How a small helical binder sits on an RNase H domain, one mutation at a time

Our target today is an RNase H domain-containing protein from Onchocercidae, and the sequence we work with may be only one domain of it. RNase H domains are best known for cutting the RNA strand of RNA-DNA hybrids. Here is the target chain: MQVHVFTDASSVAYSAAVYLRSHRSQGIETLLVFAKSRIAPIKGMTIPRLELLAVLIGVRAARFIIMQLELETTAVALWSDSKCAIHWIQNHSKLLPRFVQNRVEEIREAKFLFRHIPSEHNPVDVATKEIYPRKLGKYELWWYGPSWLKENEFSWPQWE

The binder is a minibinder of 87 residues, and this is the sequence we start from: QKERREKLEKLYKEFERLFREAIKNGGSSKELLKVLRKMVKFTPDPILKRVFKLKKKLAEDDDDDFDTYFVLKSLARNIYEDFMERQ

Structure prediction before any mutation:
């Protein structure tokens, strides 16, 4: 059992979605178990800071789901299309503004694996742009996450 | 058994109808949860049952937003596909 969290932000909203990935008799299956969006009418808030807020609500959502579903998991992966947010989280020696430092401290306490994903593979992009995708491909991305998530980990795309 | 297959197909079709209405018009997730309660009897998967129980509990707090509908749809689809693959 693995937990996968996807996060995204725009000037109007920041969002997270939590998927469970498990090995079943018929192969690897994925299940969307949580999704949340927040309105971001924040004066002076930059997109990178909104992306960090998305990561924070993603961390909180994953911890909540693990507790509520009584999951036994060895790792949680959190995916963001913000290289800036990921660098803030992973670079312990960098001096950070107070807003960023405060959020990064809580995010790091979760001890998740923070990974980059291109926007076109990010299922949460649907939640931040449009509510009702008409095309079947967009529905599959939303229900199951990216298609490669159902593949063996060696087959997962490597972007960095 | 063909009768159980037909019953689940009818429930899933009803779920899809209610989902479209909820997305279009808004409203409570409680009707979706009523159909899901019947559908969860078609899966032995304890995780799918726990997801249902969690969402039922959260709906009692009247948190029926757009994101809730998508999670319930994902649950219904997983129940349906899991059952049909085992038939």
């Amino acid at each position: 059992m693995q937990v996968h969290v996807f996060t995204d932000a725009s000037s109007v909203a920041y969002s997270a979605a939590v998927y469970l990935r498990s090995h079943r008799s018929q192969g690897i299956e994925t299940l969307l178990v949580f999704a949340k969006s927040r309105i971001a009418p924040i004066k002076g808030m930059t997109i990178p800071r909104l992306e960090l807020l998305a990561v924070l609500i993603g961390v909180r959502a994953a911890r909540f789901i693990i507790m509520q579903l009584e999951l036994e998991t060895t790792a949680v992966a959190l995916w963001s299309d913000s290289k800036c947010a990921i660098h803030w989280i992973q670079n312990h020696s960098k001096l950070l503004p107070r807003f960023v430092q405060n959020r990064v401290e809580e995010i790091r306490e979760a001890k998740f694996l923070f990974r980059h994903i291109p926007s076109e593979h990010n299922p949460v992009d649907v939640a931040t742009k449009e509510i009702y995708p008409r095309k079947l491909g967009k529905y599959e991305l939303w229900w199951y996450g990216p298609s490669w998530l159902k593949e063996n980990e060696f087959s997962w795309p490597q972007w960095e | 058994q063909k009768e159980r297959r037909e019953k689940l197909e009818k429930l899933y079709k009803e779920f899809e109808r209610l989902f479209r209405e909820a997305i279009k018009n808004g409203g409570s997730s409680k009707e979706l949860l009523k159909v899901l309660r019947k559908m969860v009897k078609f899966t032995p998967d304890p995780i799918l049952k726990r997801v249902f129980k969690l969402k039922k509990k959260l709906a009692e707090d009247d948190d029926d937003d757009f994101d809730t509908y998508f999670v319930l749809k994902s649950l219904a689809r997983n129940i349906y596909e899991d059952f049909m693959e085992r038939q």

A word of caution first: the structures you will hear about, and every verdict on binding, come out of a computer model, and none of them has been measured at the bench.

Let us look at how the starting design sits. Two binder helices, the third and the fourth, do most of the work. On the third, Leu54 rests among target residues Phe64, Gln68 and Leu69, while Arg50 packs on Leu69 and its side chain hydrogen-bonds to that residue's backbone. The fourth helix runs along the target strand from Leu31 to Ser37. There Val71 covers Leu32, Val33 and Phe34, and Ser74 hydrogen-bonds through its side chain to the backbone of Leu32. Further along, Phe70 and Lys73 meet the target's Trp143, and Arg77 reaches Tyr144 and Glu140. In the loop before the third helix, binder Asp45 forms a salt bridge with target Arg24. So we have a largely greasy surface with polar contacts threaded through it. I will call the best design so far the reference, and each variant is compared with it.

We begin on the third helix with L54S. In the reference, Leu54 packs on Phe64, Gln68 and Leu69 of the target, and the mutation puts a small hydroxyl side chain there. One would expect the L54S variant, compared with the reference, to bind the target far more weakly; that is the prediction, and the reference stays as it is. The model gives no trustworthy placement for Ser54, so we cannot read its contacts. A likely reason is that serine is too small and too polar to replace leucine's greasy contact.

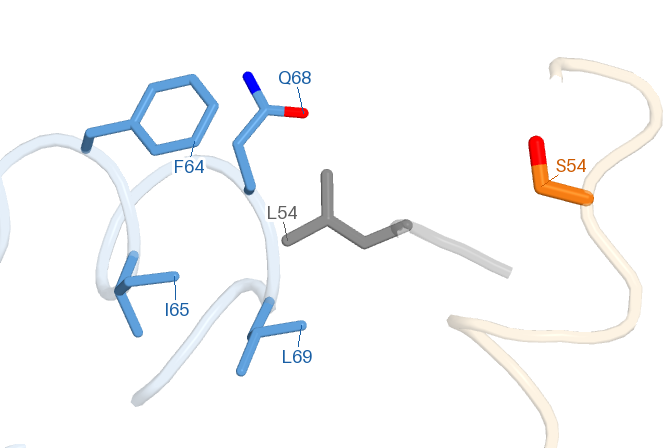
L54S, with the variant laid onto the earlier design's pose: old side chain in gray, new one in orange, and target residues Phe64, Ile65, Gln68 and Leu69 in blue. Each close-up shows one of several predicted models, with close polar atoms joined by dashes; the description keeps to bonds found in a majority of the models.

The same position again, now with L54D. The leucine and its three target neighbors are as before, but the newcomer carries a negative charge. It seems that L54D, when placed in the reference, is strongly unfavorable to predicted binding, so the reference is unchanged. Again the new side chain has no reliable modelled position. The inference is that a charge is poorly suited to a spot lined by Phe64 and Leu69.

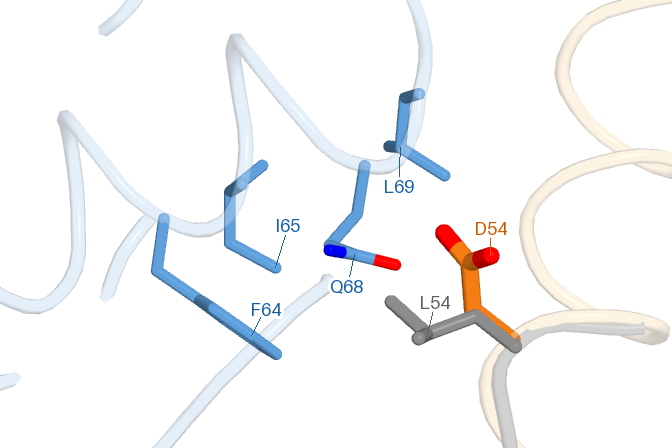
L54D, laid onto the earlier design's pose, with target residues Phe64, Ile65, Gln68 and Leu69.

Now we cross to the fourth helix for S74D. Ser74 packs on target Leu32 and hydrogen-bonds to its backbone. The binder bearing S74D is predicted to engage the target far less tightly than the reference does, and Ser74 is kept. The model cannot place Asp74 with confidence either. Perhaps the larger, charged side chain does not suit a place where a small, neutral hydroxyl sat against a leucine.

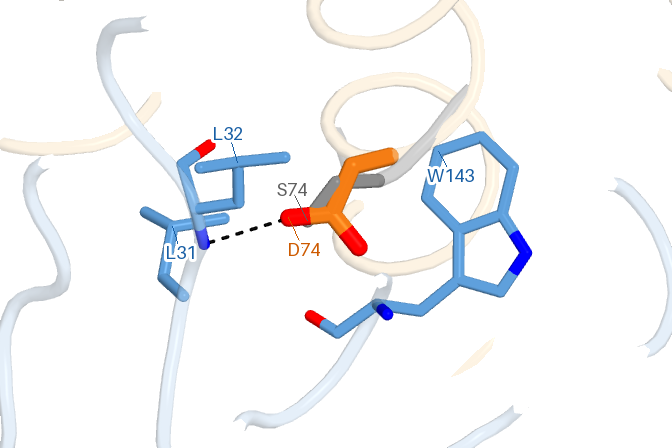
S74D, with target residues Leu31, Leu32 and Trp143.

One turn further along that helix is Asn78, which packs on target Leu31. The mutation is N78Q, which keeps the amide and lengthens the side chain. Variant N78Q is annotated, by prediction, as strongly affinity-enhancing, so Gln78 is carried forward into the reference. Gln78 still packs on Leu31. Elsewhere, binder Phe19 now meets Trp143, Ile23 meets Arg134 and Ile47 meets Leu71, while Leu48 loses Leu31 and Asp67 loses Lys36 and the backbone of Ser37. The local contact hardly changes, so the gain may come from a small shift of the whole binder, though the contacts do not prove it.

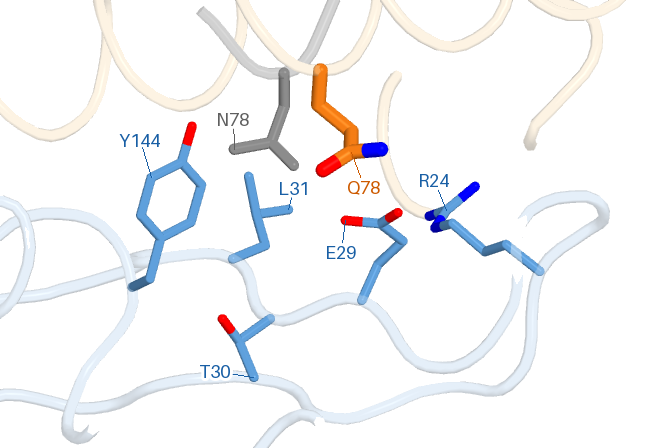
N78Q, with target residues Arg24, Glu29, Thr30, Leu31 and Tyr144.

Near the end of the fourth helix, Glu85 packs on target Gln26 and hydrogen-bonds to it. The mutation is E85I, a charged side chain exchanged for a greasy one. Carrying E85I, the binder is predicted to attach to the target with about equal firmness, and the reference keeps Glu85. Ile85 still packs on Gln26 but has no hydrogen bond to it, and Phe66 loses its contact with Pro133. It appears that the hydrogen bond at this position carries little weight.

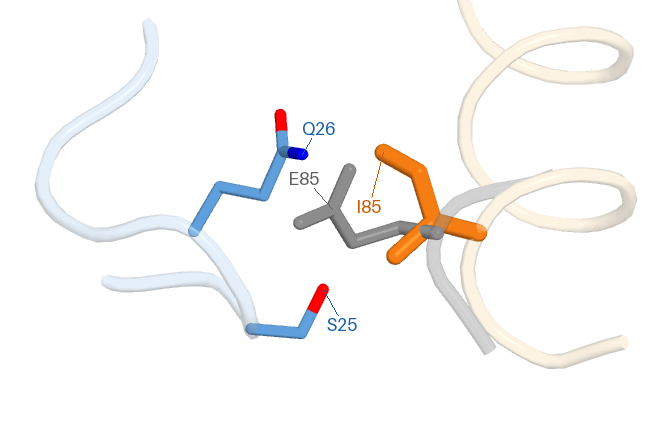
E85I, with target residues Ser25 and Gln26.

Back to the middle of the helix, where Val71 packs on Val33 and Phe34 in the target strand. The mutation is V71L, still greasy but slightly larger. One would expect the V71L variant, compared with the reference, to bind the target far more weakly, according to the model, and Val71 stays. This one is instructive, because Leu71 keeps both contacts and adds Leu32, and Lys55 gains a hydrogen bond to the backbone of Val33. The contacts listed do not explain the loss; crowding by the larger side chain is one possibility.

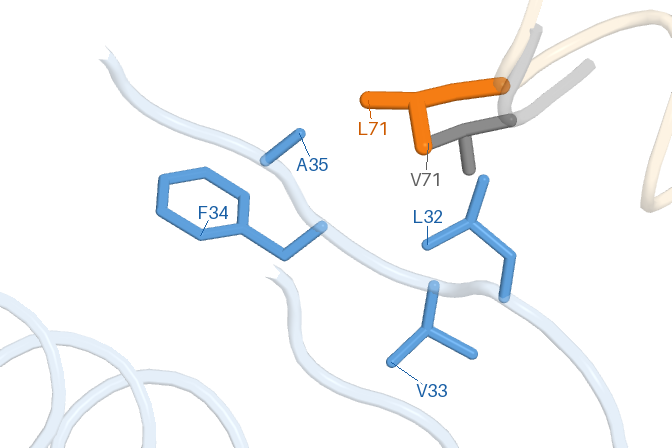
V71L, with target residues Leu32, Val33, Phe34 and Ala35.

Next comes R77M. Arg77 packs on target Tyr144 and hydrogen-bonds to it, and methionine offers length without charge. It seems that R77M, when placed in the reference, is strongly unfavorable to predicted binding, so Arg77 remains. Met77 packs on both Trp143 and Tyr144, and Glu81 picks up a hydrogen bond to Tyr144. But Ile23 loses Pro133 and Arg134, and Ile47 loses Leu71. The likely reason is that greasy packing alone does not replace what arginine's polar, charged group provides.

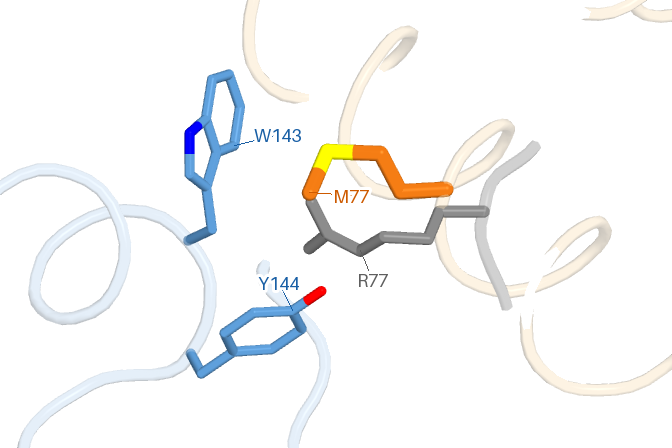
R77M, with target residues Trp143 and Tyr144.

At the start of the fourth helix, Asp67 packs on target Ala35. The mutation is D67N, which removes the negative charge and barely changes the size. The binder bearing D67N is predicted to engage the target more tightly than the reference does, and Asn67 joins Gln78 in the reference. Asn67 keeps Ala35 and gains a hydrogen bond to Ser37. A neutral amide may simply be more at ease here than a charged acid.

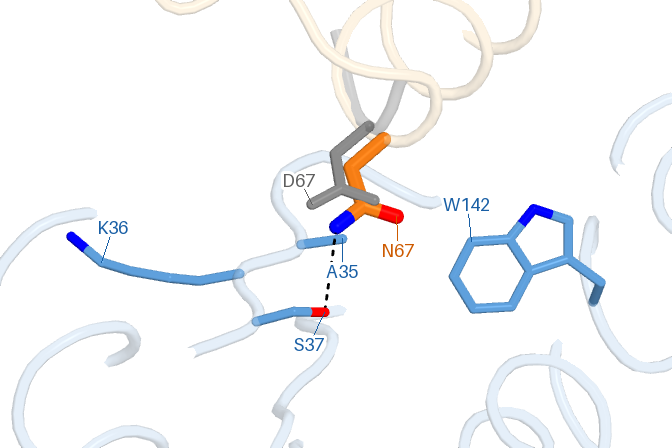
D67N, with target residues Ala35, Lys36, Ser37 and Trp142.

On the third helix, Arg50 packs on target Leu69 and Glu70 and forms a salt bridge with Glu70. The mutation is R50Y, an aromatic ring in place of a positive charge. Variant R50Y is annotated, by prediction, as strongly affinity-lowering, and Arg50 stays. Tyr50 has no dependable modelled position. The plainest inference is that tyrosine has no positive charge with which to pair with Glu70.

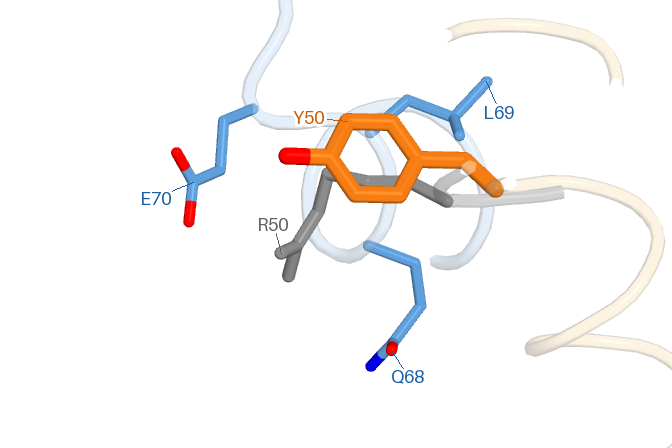
R50Y, with target residues Gln68, Leu69 and Glu70.

Close by, at the beginning of the same helix, Ile47 packs on target Leu71. The mutation is I47V, which trims a little from a greasy side chain. Carrying I47V, the binder is predicted to attach to the target about as firmly as before, and the reference keeps Ile47. Val47 still packs on Leu71, although Asn67 loses its hydrogen bond to Ser37. Valine is probably greasy enough and large enough to do the same job.

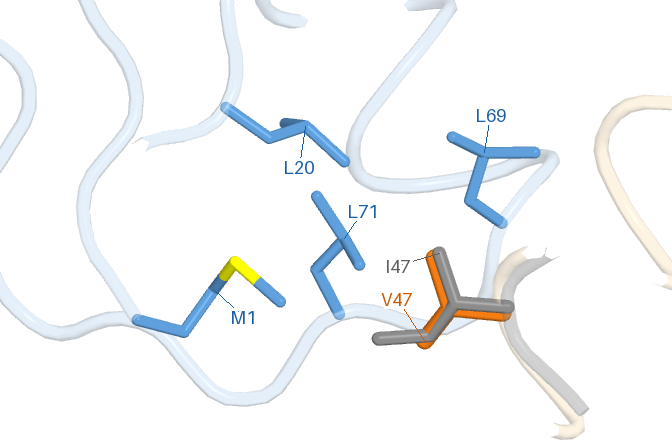
I47V, with target residues Met1, Leu20, Leu69 and Leu71.

Further down the third helix, Lys55 makes only marginal contact with target Val33 and Phe34. The mutation is K55N, shorter and uncharged. One would expect the K55N variant, compared with the reference, to bind the target more tightly in the model's view, so Asn55 is carried forward with Gln78 and Asn67. Yet Asn55 holds no steady contact with the target, and the hydrogen bond from Asn67 to Ser37 is lost. The contacts do not account for this gain, and we should leave it at that.

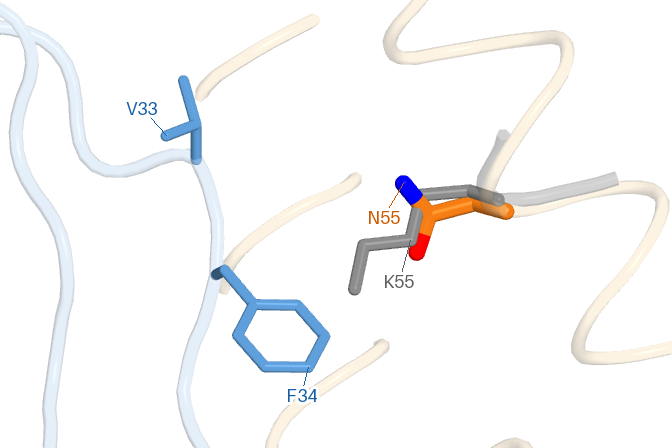
K55N, with target residues Val33 and Phe34.

We return to Ile47 and its contact with Leu71, this time with I47P. It seems that I47P, when placed in the reference, is strongly unfavorable to predicted binding, and the isoleucine stays. Pro47 loses Leu71 and makes only a faint contact with Leu69. Valine kept the Leu71 contact and proline does not, so the loss of that contact, perhaps along with proline's rigidity, is a reasonable suspect.

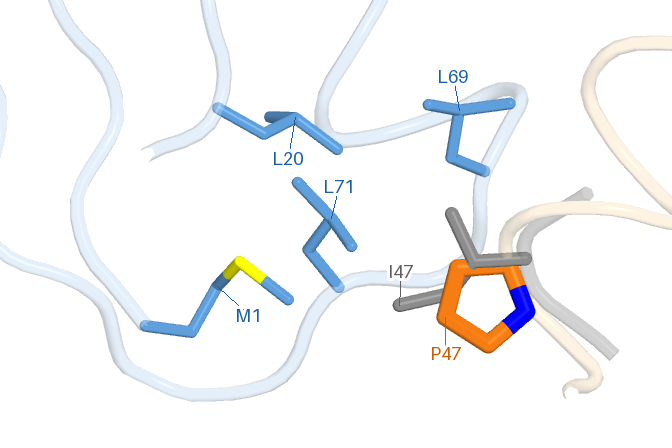
I47P, with target residues Met1, Leu20, Leu69 and Leu71.

Asn67, now packing on target Ala35, is the next to change, with N67F. A small amide becomes a large aromatic ring. The binder bearing N67F is predicted to engage the target about as tightly as the reference does, so Asn67 is retained. Phe67 touches Ala35, Lys36, Ser37, Ala127 and Trp142, a much longer list than before. Extra contact, it appears, does not automatically bring extra predicted affinity.

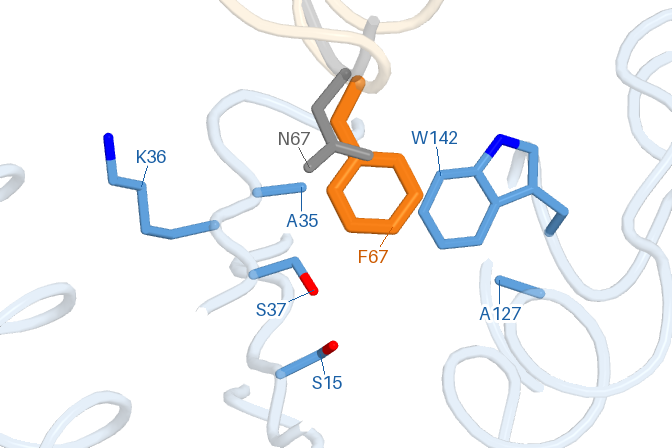
N67F, with target residues Ser15, Ala35, Lys36, Ser37, Ala127 and Trp142.

One turn on, Phe70 packs on target Leu136, Trp142 and Trp143. The mutation is F70I, which stays greasy but gives up the ring. Variant F70I is annotated, by prediction, as affinity-lowering, and Phe70 stays. Ile70 keeps both tryptophans and loses Leu136. Ile23 also loses Arg134, while Val51 gains Val33 and Asn67 regains its hydrogen bond to Ser37. Most likely the smaller, non-aromatic side chain fills this tryptophan-rich spot less well.

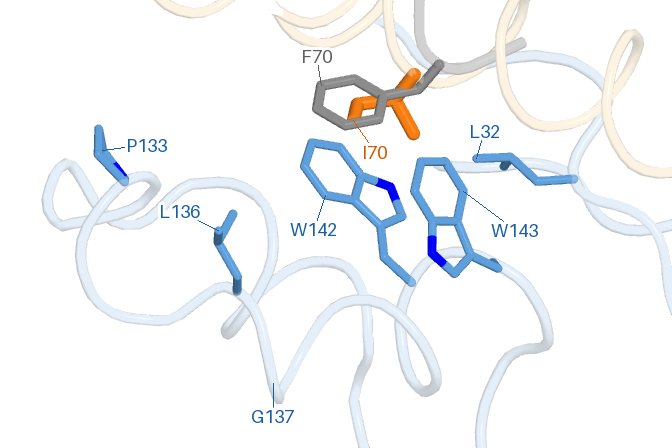
F70I, with target residues Leu32, Pro133, Leu136, Gly137, Trp142 and Trp143.

Finally, Leu58, near the far end of the third helix, just grazes target Phe34. The mutation is L58M, one greasy side chain for another. Carrying L58M, the binder is predicted to attach to the target with about equal firmness, and Leu58 stays. Met58 packs more fully on Phe34, and Glu85 gains a hydrogen bond to Ser25, but neither seems to count for much at this margin.

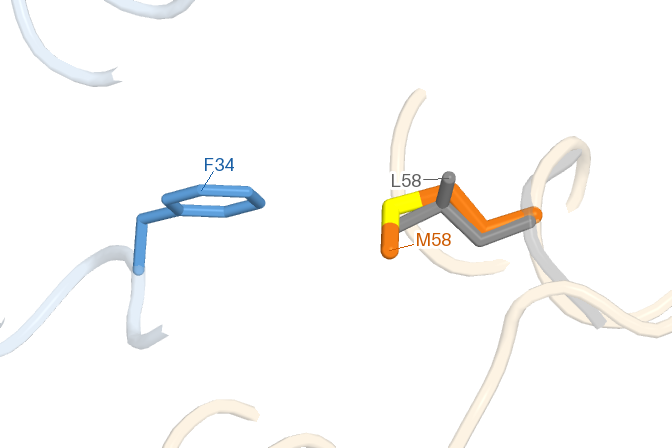
L58M, with target residue Phe34.

The overall best is therefore the starting design with N78Q, D67N and K55N, predicted to bind far better than the start. Its full sequence is: QKERREKLEKLYKEFERLFREAIKNGGSSKELLKVLRKMVKFTPDPILKRVFKLNKKLAEDDDDDFNTYFVLKSLARQIYEDFMERQ

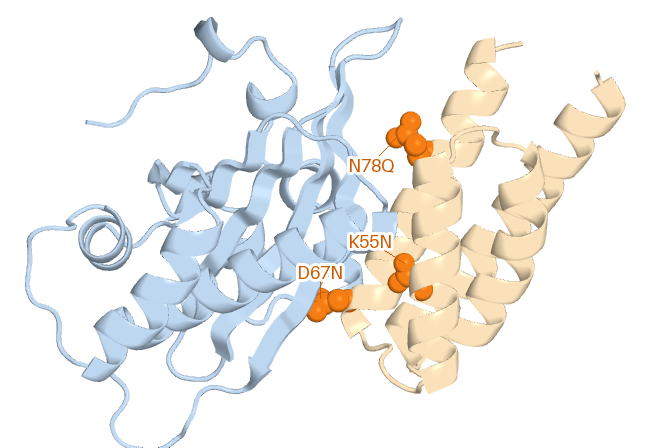
The whole final complex, target in pale blue and binder in pale orange, with the side chains that differ from the start as orange spheres.

So what does this target want from a binder? The predictions favor a greasy side chain at 54, facing Phe64 and Gln68; both polar replacements fail there. They favor a greasy residue at 47 against Leu71, where isoleucine and valine serve equally and proline does not. At 71, against Val33 and Phe34, they favor valine over the larger leucine, and at 70, phenylalanine over isoleucine beside Trp142 and Trp143. Polar groups matter too: arginine at 50, near Glu70, and at 77, near Tyr144, and a small serine at 74 by Leu32. At 78, glutamine is preferred to asparagine. At 67, neutral asparagine is preferred to aspartate, and phenylalanine does no better despite its many contacts. Asparagine is preferred to lysine at 55, for reasons the contacts leave open, while 58 and 85 tolerate the changes tried. What to avoid, then, is a negative charge at 54, 67 or 74, the loss of arginine at 50 or 77, and the habit of judging a mutation by its number of contacts alone.